Designing a minibinder for a lasso peptide biosynthesis B2 protein

The starting design is a 76-residue minibinder that sits against the lasso peptide biosynthesis B2 protein of a Rhodanobacteraceae bacterium. Every structure and binding outcome here is a computed prediction, not a measurement.

Target: MSKFKAKWQAWRALPVSERRQLLRLLMLLPMMHASLALAGYARTRRWCERLSDRPTWQRASAQDIDAARRLTELAAIAGRHGITQASCLRQALVVSTLLRRRGLDAKLQIGVQDDGETFGAHAWVAVDGVATDVPGIEIHHHPLSR

Starting design: MSAYEALEELRKAFAEWLEASDPEEKAKKAKEVEKAALNTFDKMKEQGLEDDEELVDAFIEVLYRMSAAGLPGALK

This is the structural model for those sequences.
Amino acid sequence: MSKFKAKWQAWRALPVSERRQLLRLLMLLPMMHASLALAGYARTRRWCERLSDRPTWQRASAQDIDAARRLTELAAIAGRHGITQASCLRQALVVSTLLRRRGLDAKLQIGVQDDGETFGAHAWVAVDGVATDVPGIEIHHHPLSR
Amino acid sequence: MSAYEALEELRKAFAEWLEASDPEEKAKKAKEVEKAALNTFDKMKEQGLEDDEELVDAFIEVLYRMSAAGLPGALK
């Protein structure tokens, strides 16, 4: 089966609501790339916060956490299958912004791994202290506030 | 050494890595960048500066630039 046919079939298997979210993510990730490239991280972060700031945050239900994890999965799919490959930082910035706009207290976290031979730095999103990434991500990386 | 000084050492190491063209020298300098990044992260935690927005933004900026320039393991 050709790669294009397989991608089309996977796309059509998604619920309509998730196809809409994926299209939005496919647009937002390049926009985030442009912002980081032109304005740098600090200014980009401040803009994301300004667009998503709230006077109060609602406590995330178990259903909210499940939806946040699904959004994170869709962002990873968009990052792998878009025109440009999206880094974990771009994915985390987009996901945290979208979750904050929904009223959830989503925070971007950075971790740096040292196992003596392998360096790793990773960015992810946590909601009410619960990571929305693939299970086990916290075990590999030590989070930094913000 | 302060976390801010550690960050400046990281920036210096990254600049040196960017300028290296010999593959063997570039691999050596990549390890220096990695060590400086780990040291900066550790100093930020030791010194309780995880809430310092300016420092955290600057550190993430360097990590982002490392990733954009293709340094293995950075924000992939």

The binder's second helix lies against target Val112, Phe119 and Leu144. Its third helix reaches target Tyr41, Leu89 and Ile110, with salt bridges to Arg45 and Arg146, and its tail hydrogen-bonds to the backbone of target Ala121. Each candidate carries edits to the binder and is compared with the baseline, the best design so far.

1. Q: Are E34N and E50L likely to hurt the interaction with the target?

A: Yes, they likely hurt it, so the baseline stays. Binder Glu34, in the second helix, rests against target Phe119, and Glu50, in a loop, against target Leu144. The shorter Asn34 and the nonpolar Leu50 only graze those partners, which may explain the decline.

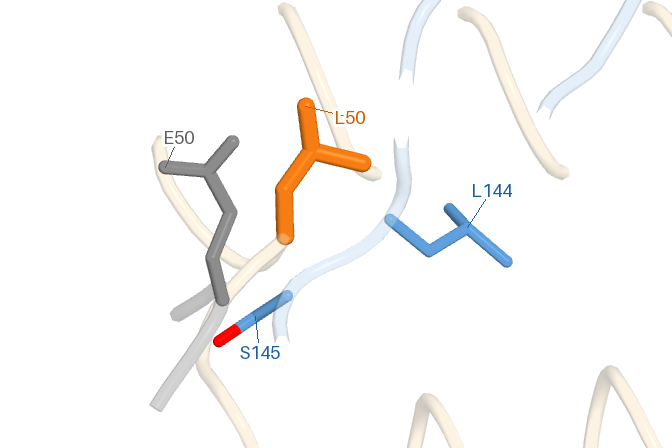
E50L beside target Leu144 and Ser145, with the old side chain gray, the new one orange and target residues blue, as in all close-ups. Dashes in these pictures mark polar contacts in a single prediction; some don't hold up in repeat predictions, and the text doesn't count them.

2. Q: What verdict would you give E34K and E50K for binding the target?

A: Unfavourable; predicted binding goes down. Both lysines keep the glutamates' contacts, but binder Leu38 and Phe59 leave target Val112. Those losses may matter more than anything visible at the charge-reversed positions.

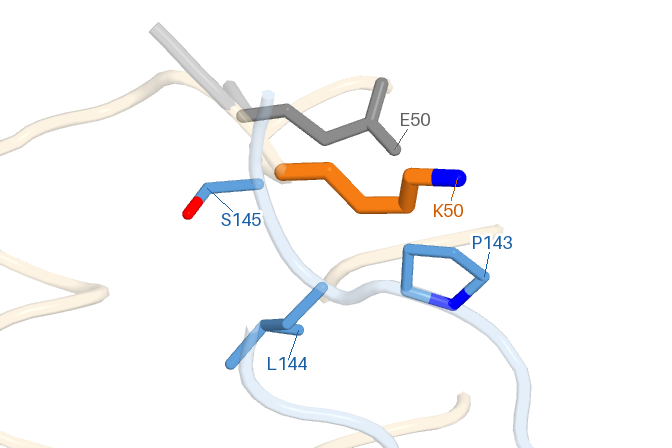
E50K with target Pro143, Leu144 and Ser145.

3. Q: Would you expect E34R and G73A to loosen the binder's hold?

A: Yes, the modelled hold loosens. Arg34 still meets target Phe119, and Ala73 keeps the tail glycine's backbone hydrogen bond to target Ala121. Binder Leu75, however, loses its own bond to Ala121, perhaps because the added methyl group shifts the tail.

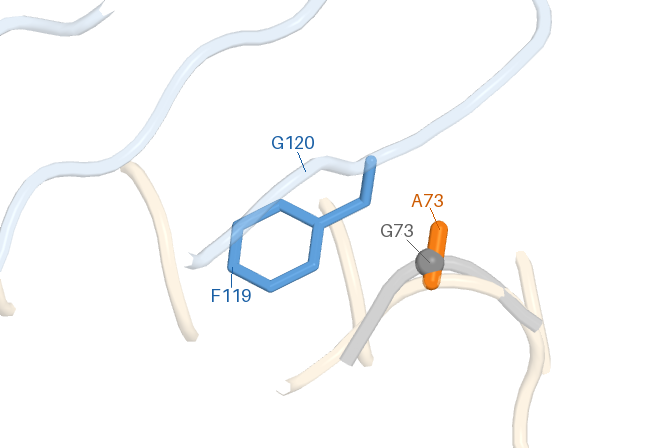
G73A near target Phe119 and Gly120.

4. Q: Could you say whether E34L and E53A are likely to hurt the interaction?

A: Yes, they likely do, and the starting design remains the baseline. Leu34 stays against target Phe119, but alanine cannot make the salt bridge from third-helix Glu53 to target Arg146. Binder Leu38 and Phe59 also leave target Val112 again, so the bridge is only one possible cause.

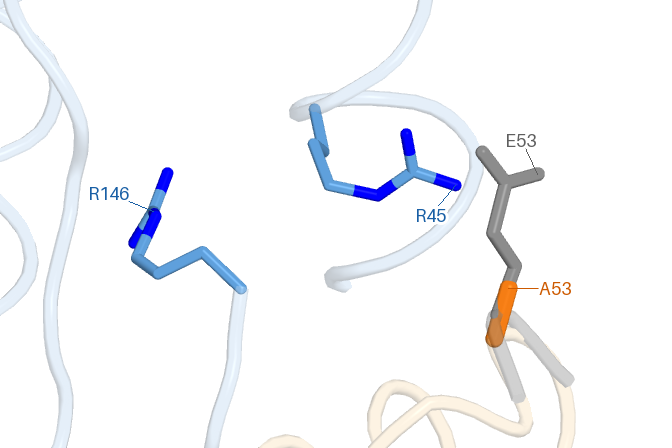
E53A with target Arg45 and Arg146.

5. Q: What is your verdict on E34Q and Y64N?

A: Favourable; predicted binding goes up, and this candidate becomes the baseline. Gln34 keeps glutamate's length and its contact with target Phe119 while shedding the charge. In the third helix, Tyr64 touches target Leu36 and Leu89, whereas the smaller Asn64 touches only Leu89. The contacts do not explain the gain, and neither edit can be credited alone.

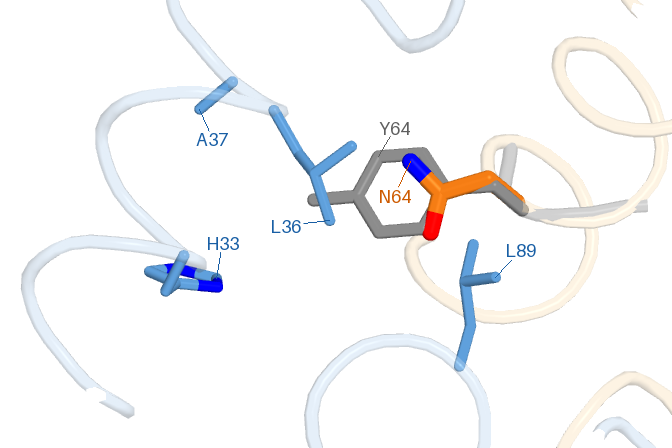
Y64N among target His33, Leu36, Ala37 and Leu89.

6. Q: Would you expect L38F and L75K to loosen the hold?

A: Yes, the predicted hold loosens greatly. In the second helix, Phe38 keeps leucine's contacts with target Val112 and Asp114 and adds Phe119. In the tail, Leu75 nestles among target Cys88, Leu89, Ala121 and His122, but Lys75 only skims the site, and both tail hydrogen bonds to Ala121 disappear. A charge probably suits this largely nonpolar pocket poorly.

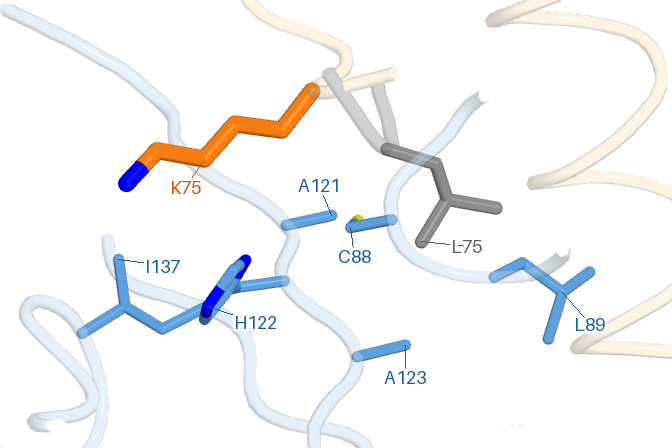
L75K with target Cys88, Leu89, Ala121, His122, Ala123 and Ile137.

7. Q: Are F41I and F59V likely to hurt the interaction?

A: Yes, they likely hurt it. Binder Phe41, in the second helix, and Phe59, in the third, both lean on target Val112. Ile41 keeps that contact and trades target Gly111 for Leu144, while Val59 has no lasting partner. The smaller side chains probably cover this hydrophobic patch less well.

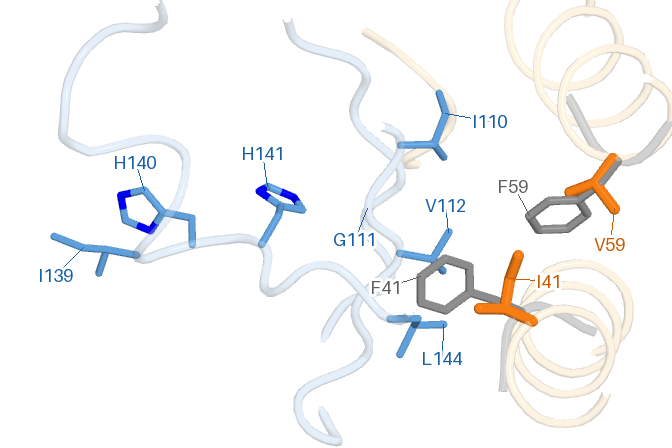
F41I and F59V with target Ile110, Gly111, Val112 and Leu144.

8. Q: What verdict would you give F41R and I60R?

A: Strongly unfavourable; predicted binding falls far. Arg41 hydrogen-bonds to the backbone of target Val112. Third-helix Ile60 fits against target Tyr41, Leu89 and Ile110; Arg60 gives up Leu89 and hydrogen-bonds to Tyr41 and the Leu108 backbone. The new bonds apparently cannot repay the cost of putting charges on a nonpolar surface.

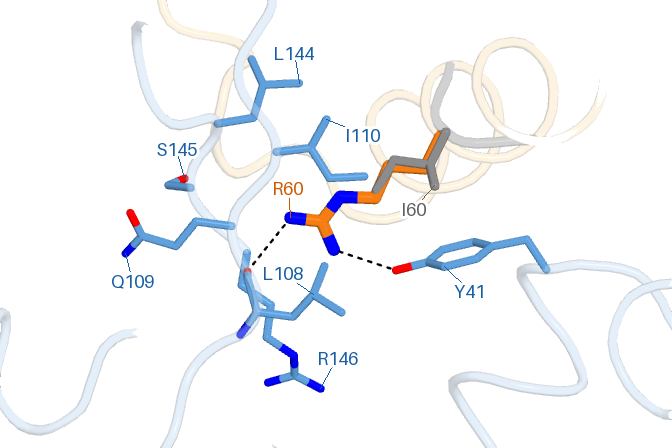
I60R with target Tyr41, Leu108, Gln109 and Ile110.

9. Q: Would you expect Q34A and L75I to loosen the hold?

A: Yes, the modelled hold is much looser. Ala34 still touches target Phe119. Ile75 keeps target Leu89 and Ala121 but loses Cys88, His122 and leucine's backbone hydrogen bond. Isoleucine is just as hydrophobic but branches closer to the backbone, which suggests that shape matters here.

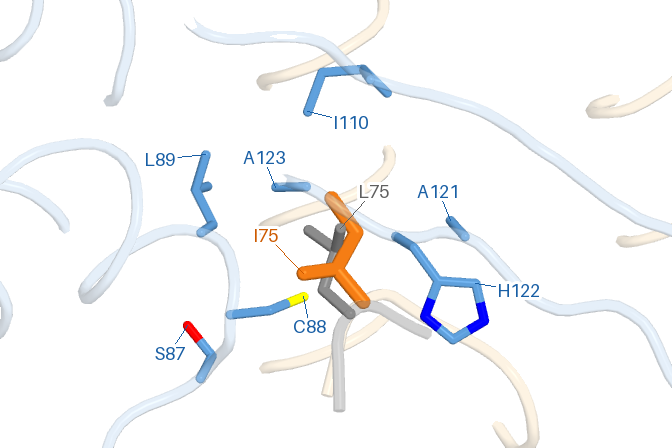
L75I with target Cys88, Leu89, Ala121 and His122.

10. Q: Could you say whether E53K and L75S are likely to hurt the interaction?

A: Yes, they likely hurt it badly. In this baseline, binder Glu53 forms a salt bridge with target Arg45, so Lys53 puts like charges close together. Small, polar Ser75 makes no lasting contact with the target. Repulsion and a vacated pocket could both contribute.

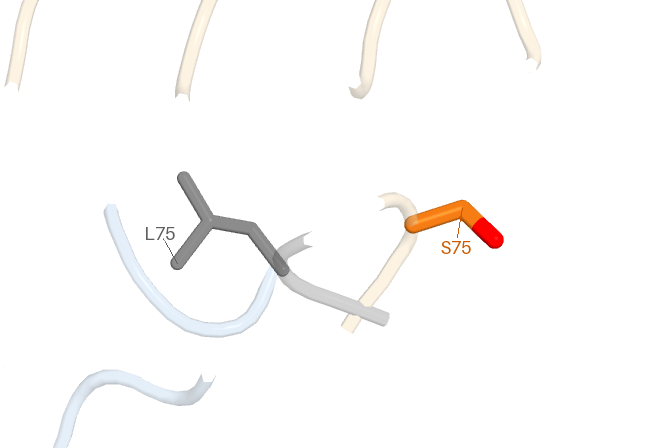
L75S, with the old binder laid onto the new pose and no target residue close enough to draw.

11. Q: What is your verdict on F41N and L63I?

A: Unfavourable; predicted binding goes down. Asn41 keeps target Val112 but loses Gly111, and offers less nonpolar surface than the ring. In the third helix, Leu63 touches target Ala121, whereas Ile63 meets Ile110 instead. Binder Leu75 also loses side-chain contact with Ala121, so weaker packing there may add to the cost.

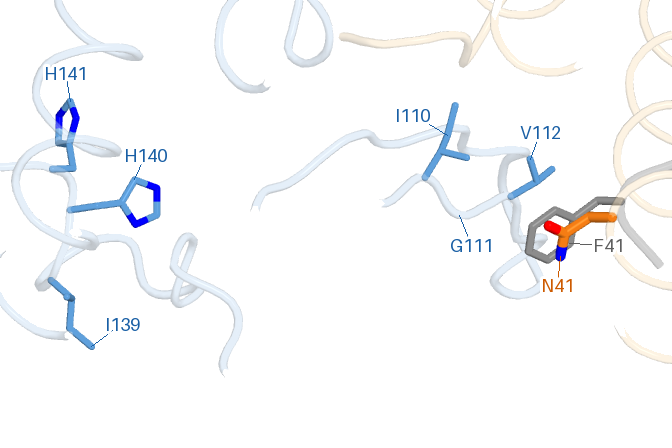
F41N with target Ile110, Gly111, Val112 and His141.

12. Q: Would you expect L38F and A68E to loosen the hold?

A: No, they are predicted to tighten it, and both join the baseline. Phe38 adds target Gln113 to leucine's contacts with Val112 and Asp114. Third-helix Ala68 has no steady partner, but the longer, acidic Glu68 hydrogen-bonds to target His33 and forms a salt bridge with Arg90. Either edit could drive the gain. The result also points to L75K as the likelier problem in candidate 6, which shares L38F.

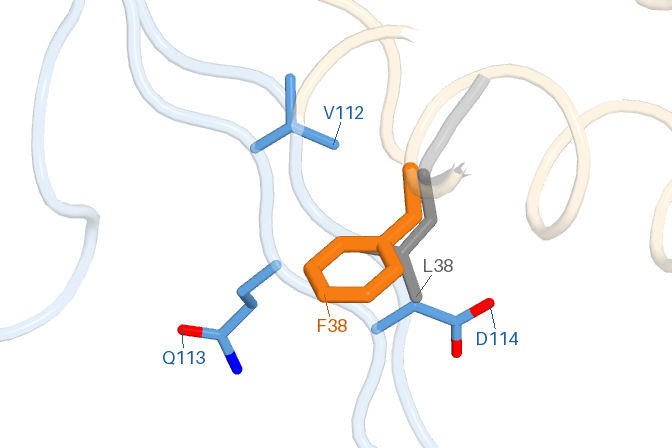
L38F beside target Val112, Gln113 and Asp114.

13. Q: Are L63F and G73I likely to hurt the interaction?

A: Yes, they likely hurt it severely. Phe63 extends leucine's contact with target Ala121 to Val112 and Phe119. Ile73 touches Phe119 but loses glycine's backbone hydrogen bond to Ala121, and binder Phe38 leaves target Val112 and Gln113. The extra bulk seems to disturb the fit along these target strands.

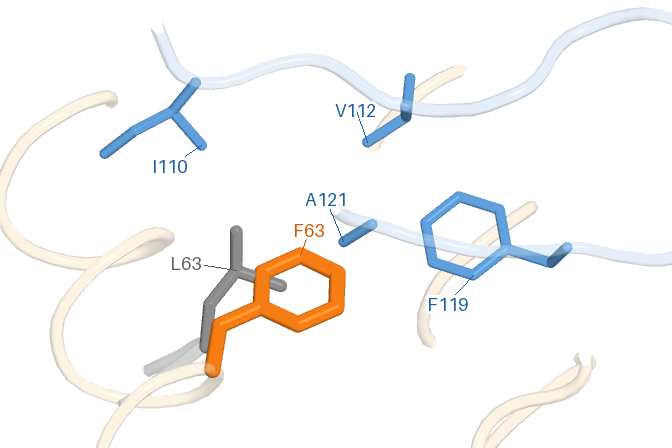
L63F among target Ile110, Val112, Phe119 and Ala121.

14. Q: What verdict would you give F59Y and L75G?

A: Unfavourable; predicted binding goes down. Tyr59, with its added hydroxyl, keeps target Val112 but loses Leu144. Gly75 gives up all of leucine's pocket contacts yet retains the backbone hydrogen bond to target Ala121. That bond may be why the drop is milder than with lysine, isoleucine or serine here, though the accompanying edits and the baseline differ.

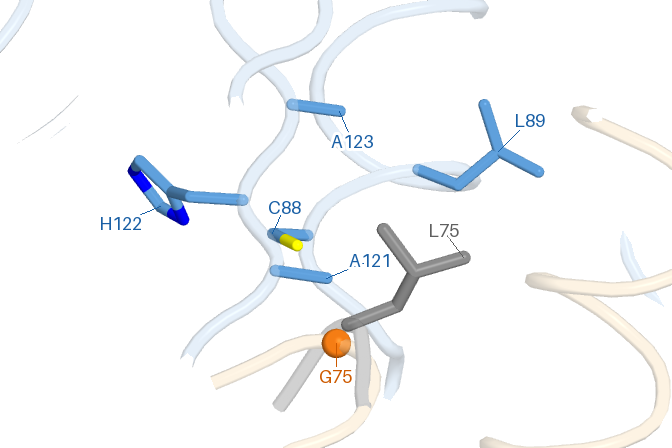
L75G with target Cys88, Leu89, Ala121, His122 and Ala123.

15. Q: Would you expect K45E and E50R to loosen the hold?

A: No, the predicted hold is about the same, and the baseline stays. Second-helix Lys45 hydrogen-bonds to the backbone of target His142 and Pro143 and touches Leu144, while Glu45 merely rests against His142. Arg50 loses glutamate's contact with Leu144 and only brushes His142 and Pro143. These contacts appear dispensable, unless the opposite charge swaps compensate for each other.

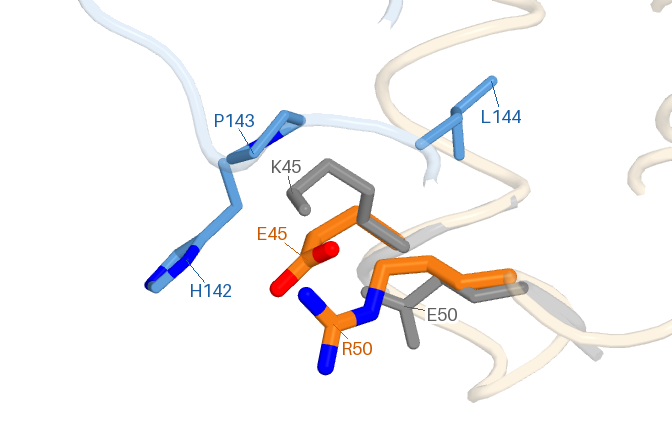
K45E and E50R beside target His142, Pro143 and Leu144.

16. Q: Could you say whether K31E and F41P are likely to hurt the interaction?

A: Yes, they likely hurt it a great deal. Binder Lys31 only grazes target Gly116, and Glu31 has no steady contact. Pro41 exchanges the ring's contacts with target Gly111, Val112 and Leu144 for His142 alone, and binder Leu75 loses its backbone bond to target Ala121. Proline is the likelier cause, since it can also distort the second helix.

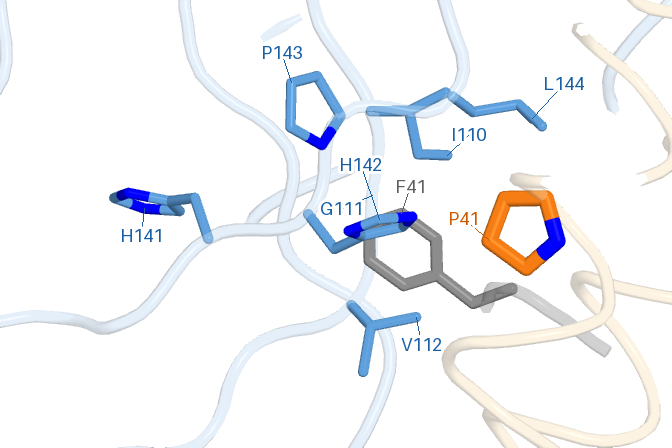
F41P with target Gly111, Val112, His142 and Leu144.

17. Q: What is your verdict on F41V and K45G?

A: Unfavourable; predicted binding goes down, and the baseline stays. Val41 keeps target Val112 and Leu144 and trades Gly111 for His142, while Gly45 loses all of lysine's contacts. Since candidate 15 tolerates losing those hydrogen bonds, the missing ring or glycine's weak helix preference is the more plausible explanation.

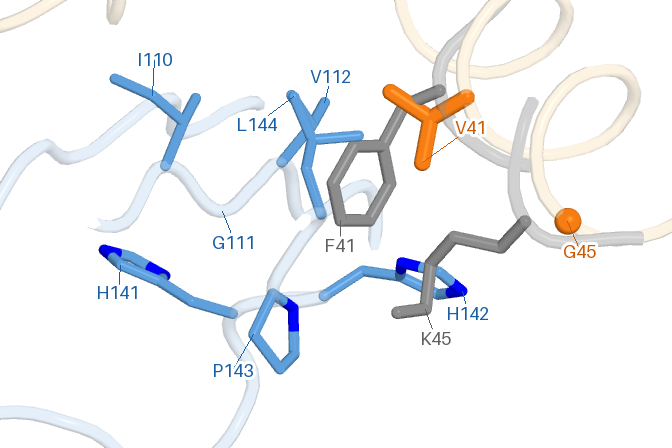
F41V and K45G with target Gly111, Val112, His142, Pro143 and Leu144.

The best design overall is candidate 12, carrying E34Q, L38F, Y64N and A68E. Its modelled interface is confident, and it is predicted to bind far better than the starting design.

Final design: MSAYEALEELRKAFAEWLEASDPEEKAKKAKEVQKAAFNTFDKMKEQGLEDDEELVDAFIEVLNRMSEAGLPGALK

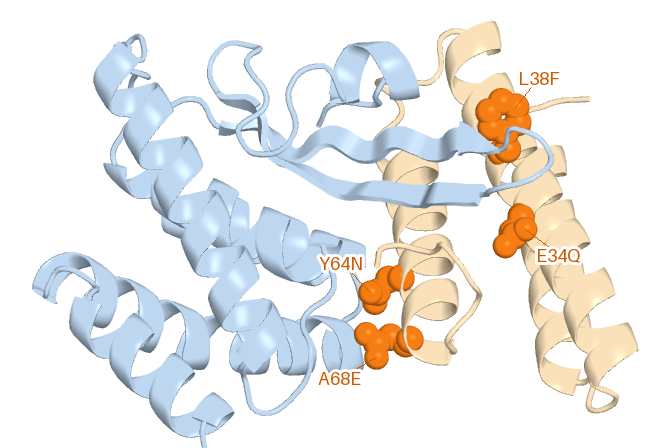
The whole final complex, with the target pale blue, the binder pale orange and the side chains that differ from the start as orange spheres.

What does this target want from a binder? Because the edits come in pairs, preferences at single positions are inferences. The predictions favor a hydrophobic centre, with binder Phe38, Phe41 and Phe59 around target Val112, Ile60 against target Tyr41, Leu89 and Ile110, and Leu63 against target Ala121. In the tail they favor Gly73 and Leu75, both bonded to the Ala121 backbone, with the leucine filling the pocket beside target Cys88 and His122.

Around this centre, the favored design has acidic Asp57 and Glu68 facing target Arg45 and Arg90, and neutral amides at binder positions 34 and 64. Positions 45 and 50 tolerate a joint charge swap. The predictions argue against shrinking the rings at 41 and 59, putting charges at 41, 60 or 75, placing proline in the second helix, adding bulk at 63 and 73, and replacing Leu75, even with isoleucine.